Researcher: The target is a bacterial MIP18 family-like domain-containing protein.

Target sequence: MSEAAGMPTEDQLRAAIRPIQDPEIHLGILDLGLIYGVQSEPNGTVRVRMTLTSPACPVGPLLQAQVHSALLKLPGVKEAKVELVWDPPWDPRTMATDDIKMELGLL

Starting minibinder sequence: SRRSDYDNFLDIMRSEFAYARRFDSREELRAWASRSLRSFYQYLQILRELGLDEDDLERLFDLVERAFEAFLNSDDPDDLFDFLDRRFDD

Predicted complex (target, then binder):
């Protein structure tokens, strides 16, 4: 099943997102565990399911825009859909890297 | 497509304002709104760099400016949410 020659792999999608940091705490959103899923679809669409550190996060629109922009710059991507999700709730103790847990005082 | 970027912006704005309805404190709501406004202006700058049509960009700038100005100046935020609901349905 050709899923769209030239579409990014999951690893390529995550690599595009990796430089993006939460602008308030300057920690990477991938390492924080804020990206719940990434996928390429055959029609030139990529989808990201992501969350925020809280529902009241005022930098949410900027983070979503940065993810949106980074994905649109990848070869083969015609459309990027960034979906904000809250289930499961973000829990850095299980979702963040050990380095991030240290930064947040959770170890 | 650049039109899908426009629609995605509207979806994000709708989502952010839906969560704002849960604030009980006017001071927390104003603090959130002020910071969120900056985030939306930065998002619009990103869309400009991505080549969103200038007429669409102007519509979004106007929507953001009017929504947050009314929101920050209203004594009753329910009126603003009613305005946004009608605008997003159009």
């Amino acid at each position: 099943m050709s899923e769209a020659a030239g579409m990014p792999t999951e690893d390529q999608l995550r690599a595009a997102i990796r430089p993006i940091q939460d602008p308030e705490i300057h920690l990477g959103i991938l390492d924080l565990g804020l990206i719940y899923g990434v996928q390429s679809e055959p029609n030139g669409t990529v989808r990201v399911r992501m969350t925020l550190t809280s529902p009241a996060c005022p930098v949410g629109p900027l983070l979503q825009a940065q993810v949106h922009s980074a994905l649109l710059k990848l070869p083969g991507v015609k459309e990027a859909k960034v979906e904000l999700v809250w289930d499961p709730p973000w829990d850095p103790r299980t979702m963040a890297t050990d380095d991030i847990k240290m930064e947040l005082g959770l170890l | 497509s650049r039109r899908s970027d426009y629609d995605n912006f509207l979806d994000i704005m709708r989502s952010e304002f839906a969560y704002a309805r849960r604030f009980d404190s006017r001071e927390e709501l104003r603090a959130w709104a002020s910071r969120s406004l900056r985030s939306f202006y930065q998002y619009l700058q990103i869309l400009r760099e991505l080549g969103l049509d200038e007429d669409d960009l102007e519509r979004l700038f106007d929507l953001v400016e009017r929504a947050f100005e009314a929101f920050l100046n209203s004594d009753d935020p329910d009126d603003l949410f009613d305005f946004l609901d009608r605008r997003f349905d159009d």

Modeller: Every structure and outcome here comes from computation, not from experimental measurement.

Researcher: In the binder's first helix, Y19 rests on the target's P55 and W86. In its second, R35 touches target P58, and Y43 touches target P61 and A65. Should I expect Y19->K/R35->I/Y43->F to leave binding intact, or change it?

Modeller: The predicted change is for the worse, so the starting sequence remains the working design. The mutant has no reliable bound pose, and with these edits made together, none can be singled out.

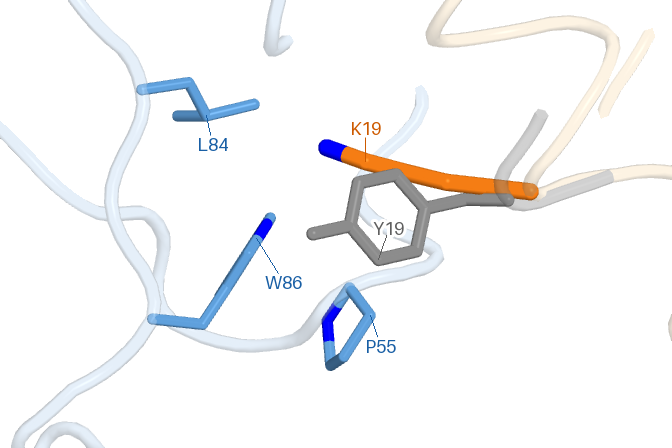
Y19->K is overlaid on the earlier pose near target P55, L84 and W86, with the old side chain gray, the new one orange and target residues blue. Each close-up shows one of several predicted models, with close polar atoms joined by dashes; some don't hold up in repeat predictions, and the text doesn't count them.

Researcher: Binder R2, in the opening loop, grazes target L72. S4, in the first helix, touches and hydrogen-bonds to target E79, and F40, in the second, lies on target P61. Does R2->Q/S4->L/F40->V hold onto the target as well as before?

Modeller: No, it is predicted to hold on less well, with no dependable placement, and is dropped. Leucine cannot make serine's hydrogen bond and valine offers less surface than phenylalanine, so either might contribute.

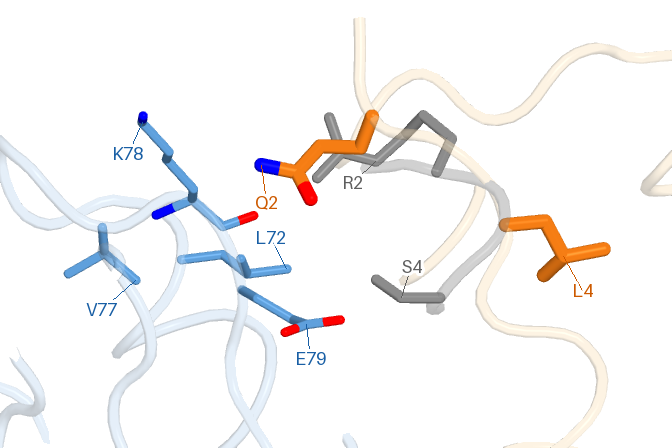
S4->L and R2->Q are overlaid on the earlier pose near target L72, K78 and E79.

Researcher: Does Y19->Q alone, replacing the ring against target P55 and W86, make the binder less effective?

Modeller: No, it is predicted to bind more effectively, and becomes the working design. Q19 keeps those contacts and adds target A56. Binder E16 also reaches A56, binder W32 hydrogen-bonds to its backbone, and binder S36 meets target P58, though S4 stops packing against target E79. A slimmer side chain may let the binder settle closer to this loop.

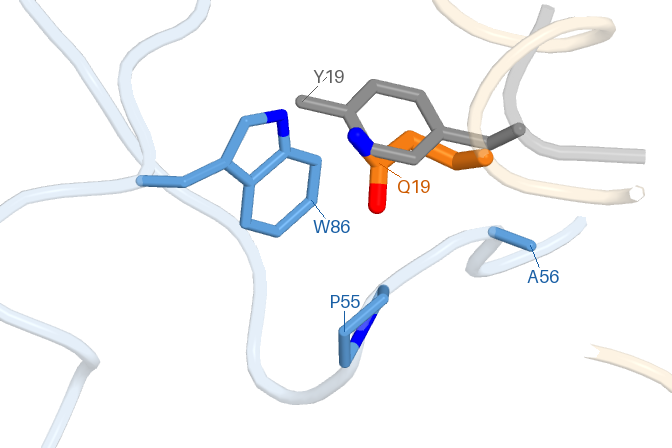
Y19->Q is shown with target P55, A56 and W86.

Researcher: Binder A20, in the first helix, brushes target A56. R35 now forms a salt bridge with target E24 besides touching P58, and F40 lies on target P61. Would you expect A20->K/R35->Q/F40->P to help engagement?

Modeller: No, it is expected to hinder engagement severely, leaving no credible pose, and is discarded. Proline may disrupt the second helix, while lysine could crowd the target loop and glutamine cannot form the salt bridge. Their separate effects are unknown.

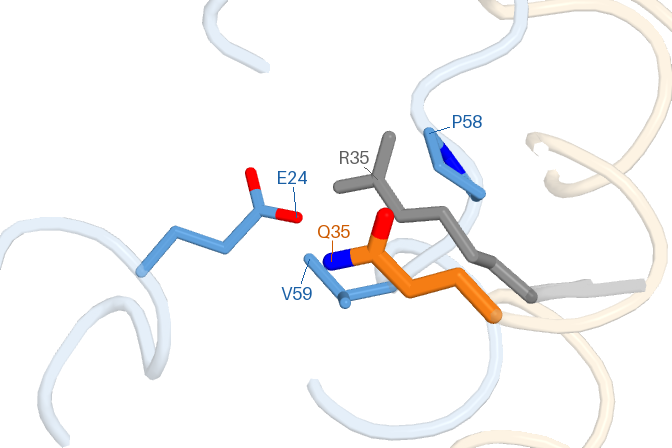
R35->Q is overlaid on the earlier pose near target E24, P58 and V59.

Researcher: Binder Q19 touches target P55, A56 and W86. Does Q19->F give the target a stronger partner than the working design?

Modeller: No, a weaker one by prediction, so glutamine stays. F19 keeps P55 and A56 but loses W86, and binder E16 leaves A56. With both tyrosine and phenylalanine trailing glutamine, a rigid ring seems an awkward fit here.

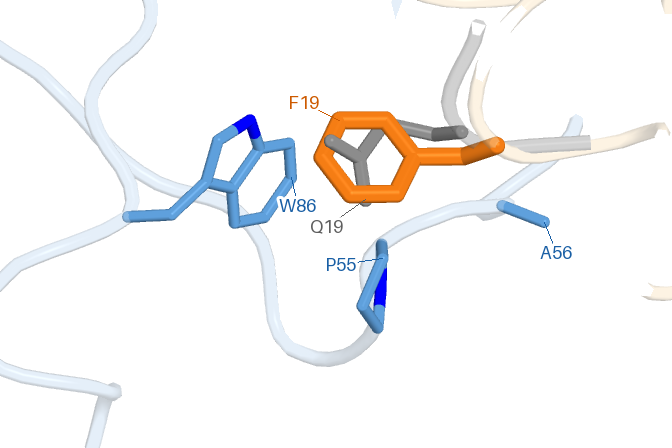
Q19->F is shown with target P55, A56 and W86.

Researcher: Binder I12, in the first helix, sits against target P61 and Q64. Could I12->V weaken the interaction?

Modeller: Unlikely; it is predicted to strengthen it, and joins the working design. V12 keeps P61 but loses Q64 in this model, while binder E16 and W32 lose their links to target A56. The contacts don't explain the gain, though a smaller side chain might ease the fit.

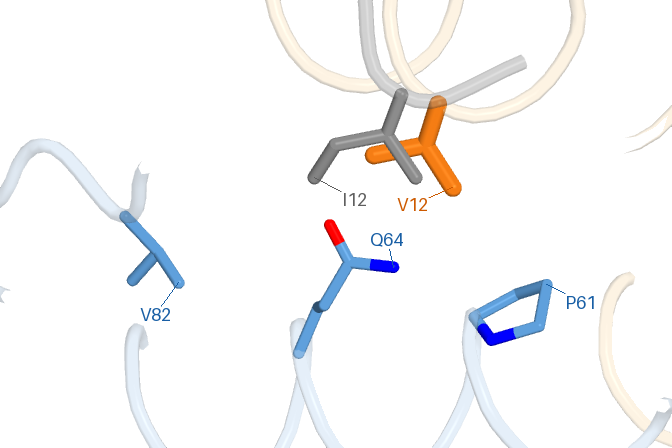
I12->V is shown with target P61, Q64 and V82.

Researcher: Binder S36, in the second helix, touches target P58, while D82 and R86, in the fourth, make no lasting target contact. Should I expect S36->A/D82->R/R86->D to preserve binding or change it?

Modeller: Predicted binding is essentially intact, and the working design stays. A36 still touches P58, suggesting the hydroxyl is dispensable, and the swapped charges remain off the interface.

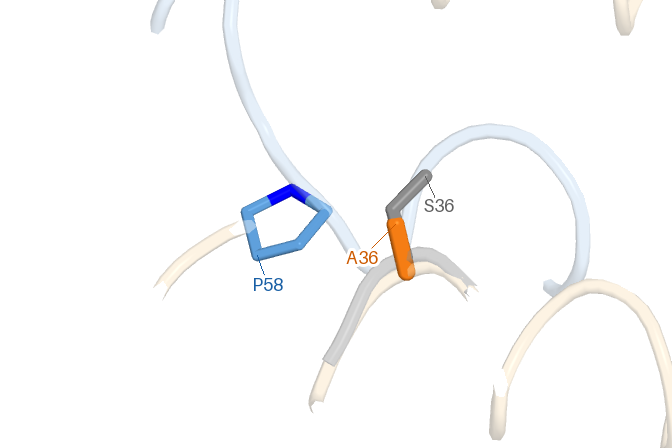
S36->A is shown with target P58.

Researcher: Binder N8, in the first helix, and E28, in the second, lack steady target contacts. Y43 touches target P61 and A65. Does N8->F/E28->D/Y43->M hold on as well as before?

Modeller: Yes, and the prediction is even better, so all these edits enter the working design. F8 lies across target Q64, A65 and H68, M43 keeps tyrosine's partners, and D28 stays clear. Binder Q19, S36 and L50 lose target A56, P58 and L72, respectively. The ring's new packing on the target helix is a plausible reason, but this mutant cannot apportion credit.

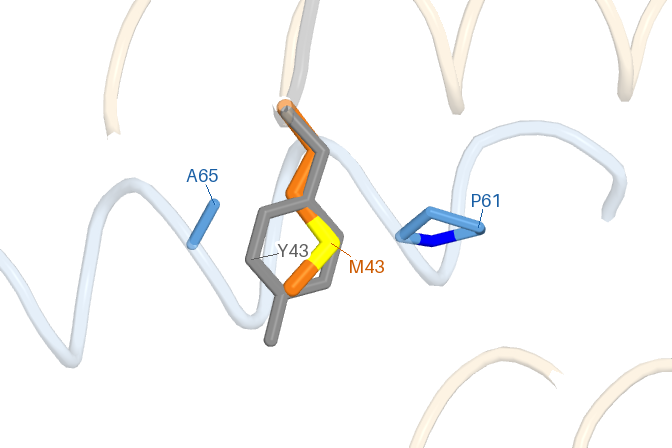
Y43->M is shown with target P61 and A65.

Researcher: Binder D5, in the first helix, hydrogen-bonds to target H68, and F8 covers target Q64, A65 and H68. L50, in the second helix, touches target S69. Does D5->V/F8->N/L50->Y make the binder less effective?

Modeller: Yes, predicted binding is far poorer, with no trustworthy pose, and the edits are rejected. Removing both the hydrogen-bonding carboxylate and the ring beside H68 could be costly, although the bulkier Y50 may also matter.

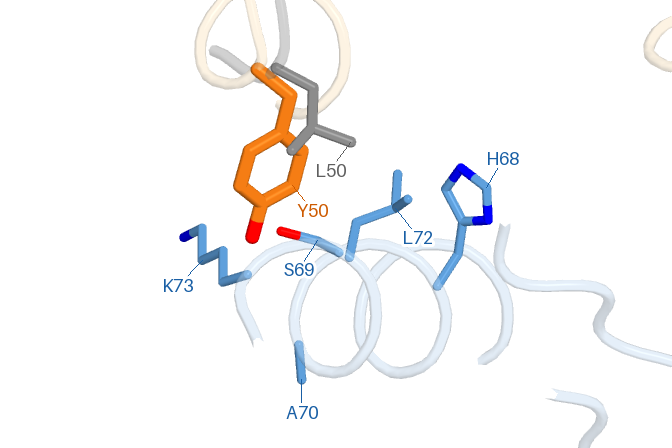
L50->Y is overlaid on the earlier pose near target H68, S69, L72 and K73.

Researcher: Binder R2 now leans on target L72. Would you expect R2->A to help engagement?

Modeller: No, predicted engagement seems unaffected, and R2 stays. Alanine makes no persistent contact, so this touch from the binder's tip probably contributes little.

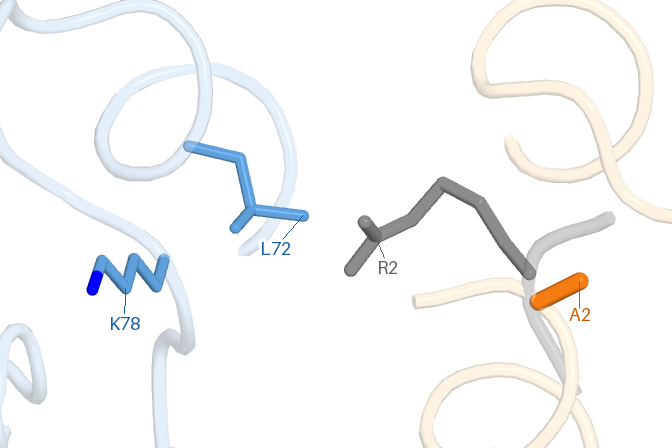
R2->A is shown with target L72 and K78.

Researcher: Along the binder's second helix, F40 touches target P61, I46 touches target A65 and Q66, and L50 touches target S69. Does F40->Y/I46->V/L50->M give the target a stronger partner?

Modeller: No, a much weaker one in the predictions, so it is set aside. Y40 keeps P61, V46 loses Q66, and M50 adds H68 and L72. Binder E16 gains a hydrogen bond to target Q64, while binder W32 leaves target P58. Thinner packing at position 46 or the added hydroxyl at 40 could be responsible; the new contacts evidently don't compensate.

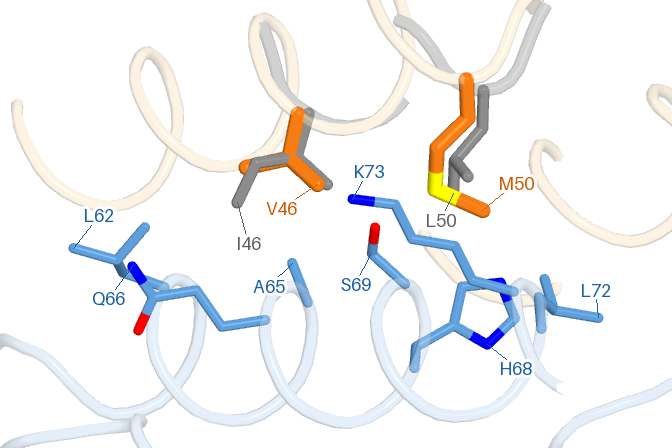
I46->V and L50->M are shown with target A65, Q66, H68, S69 and L72.

Researcher: Binder R3, early in the first helix, has no regular target partner. Could R3->E weaken the interaction?

Modeller: Unlikely; the computed interaction stays similar, and the edit isn't adopted. E3 also stays out of contact, which probably explains why reversing the charge is tolerated.

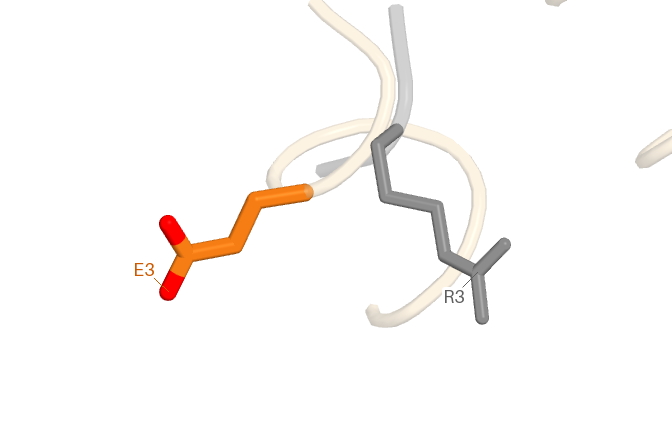
R3->E is shown with no target residue near enough to draw.

Researcher: Binder R22, late in the first helix, only skims target P55. Should I expect R22->W to leave binding intact, or change it?

Modeller: It is predicted to leave binding about the same, so R22 remains. W22 settles against P55, and binder S4 hydrogen-bonds to target E79. Tryptophan often stacks well on proline, but extra contact at this edge apparently adds little.

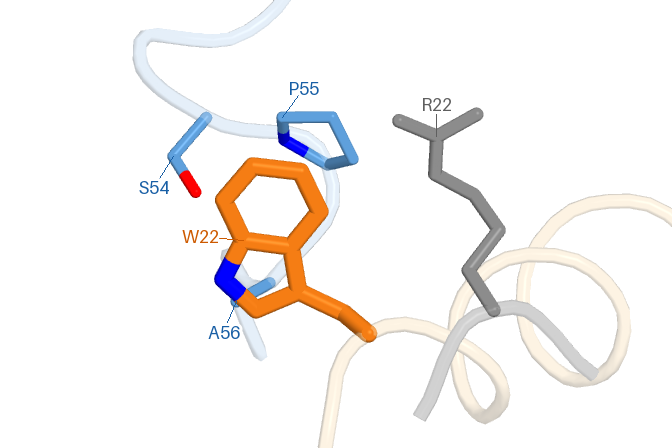
R22->W is shown with target S54, P55 and A56.

Researcher: Binder R35 pairs with target E24 and lies on target P58. Does R35->Y hold onto the target as well as before?

Modeller: Yes, just as well by prediction, though R35 is retained. Y35 keeps P58 and gives up the salt bridge. Either that charge pair is worth little or the ring's packing makes up for it.

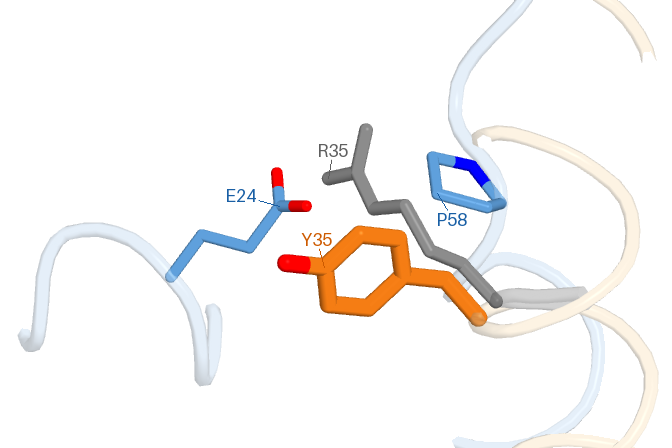
R35->Y is shown with target E24 and P58.

Researcher: Binder I46 sits against target A65 and Q66. Does I46->A make the binder less effective?

Modeller: Yes, far less effective in the predictions, with no convincing pose, so I46 stays. Alanine probably leaves a gap against the target helix. The earlier mutant containing V46 fits this need for hydrophobic bulk, although it carries other edits too.

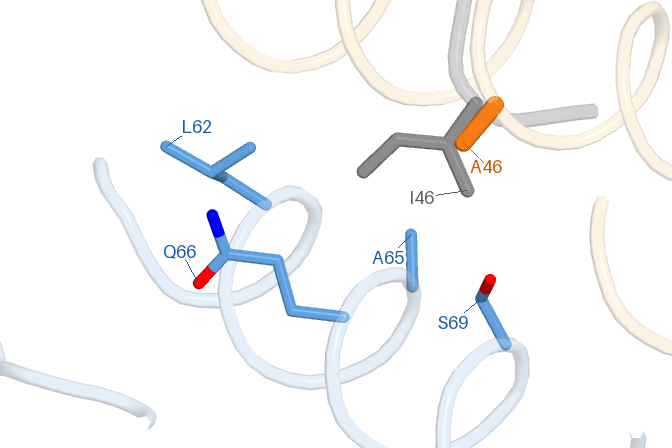
I46->A is shown with target L62, A65, Q66 and S69.

Researcher: Binder F8 spans target Q64, A65 and H68. Would you expect F8->Q to help engagement?

Modeller: No, it is predicted to hinder engagement greatly, and F8 is kept. No reliable pose emerges. This edit isolates position 8 and suggests that a broad hydrophobic ring covers the patch in a way a polar amide cannot, consistent with the mutant that restores asparagine.

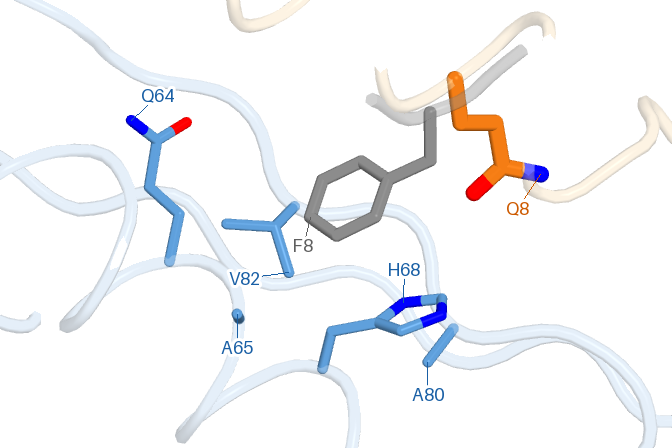
F8->Q is overlaid on the earlier pose near target Q64, A65 and H68.

Researcher: Binder S39, in the second helix, touches target V59 and P61 and hydrogen-bonds to the backbone of target L62. Does S39->I give the target a stronger partner?

Modeller: No, a far weaker one is predicted, so serine stays. I39 touches V59, P61 and L62 but cannot make that hydrogen bond. Binder F23 loses target A56, W32 loses target P58, and R35 loses its salt bridge to target E24. The branched side chain probably wedges the binder away from the loop.

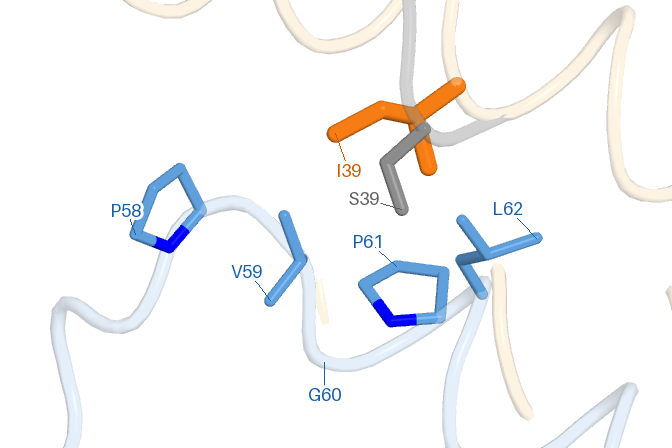
S39->I is shown with target P58, V59, G60, P61 and L62.

Researcher: In the binder's first helix, E16 touches target P61, F17 has no sustained target contact, and Q19 touches target W86. Could E16->S/F17->V/Q19->I weaken the interaction?

Modeller: Unlikely; the modelled interaction stays similar, and the working design is unchanged. S16 only grazes P61, V17 stays clear, and I19 keeps W86. Binder W32 shifts from target P58 to A56, and binder S36 meets P58. R35's salt bridge and S39's hydrogen bond both disappear, which suggests that isoleucine's bulk at 39 matters more than that lost bond.

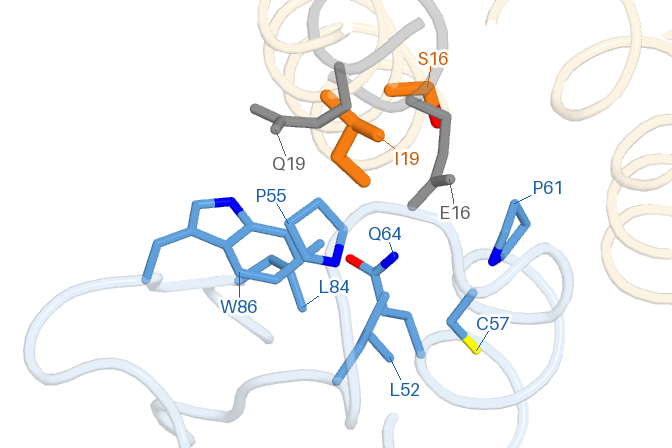
Q19->I and E16->S are shown with target P55, P61, Q64 and W86.

Researcher: Which design comes out best overall?

Modeller: The one carrying N8->F/I12->V/Y19->Q/E28->D/Y43->M. Its modelled interface is confident, and it is predicted to bind far better than the start.

Final sequence: SRRSDYDFFLDVMRSEFAQARRFDSREDLRAWASRSLRSFYQMLQILRELGLDEDDLERLFDLVERAFEAFLNSDDPDDLFDFLDRRFDD

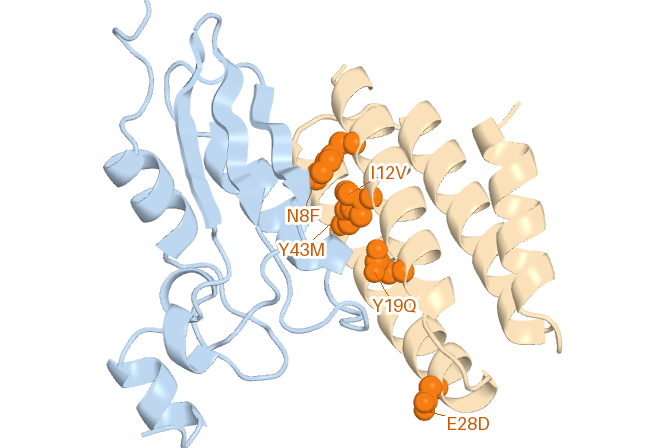
The whole final complex is shown with the target pale blue, the binder pale orange and side chains that differ from the start as orange spheres.

Researcher: What does this target want from a binder?

Modeller: The predictions favor close hydrophobic packing along the target helix from P61 to S69. The clearest needs are a ring at binder position 8, over target Q64, A65 and H68, and isoleucine-sized bulk at 46, against target A65 and Q66. Binder F40, M43 and L50 extend that surface, and D5 hydrogen-bonds to target H68, though none is tested alone.

Around the target's proline-rich loop and the start of that helix, the predictions favor restraint: a small serine at binder 39, valine over isoleucine at 12, and glutamine over an aromatic ring at 19. Binder F23, W32 and R35 cover target A56 and P58, with tyrosine an equal alternative at 35. Binder positions 2, 3 and 22 tolerate the changes tried without predicted gain. The edits to avoid are those that shrink 46, make 8 polar, crowd 39 or, probably, put proline in the second helix.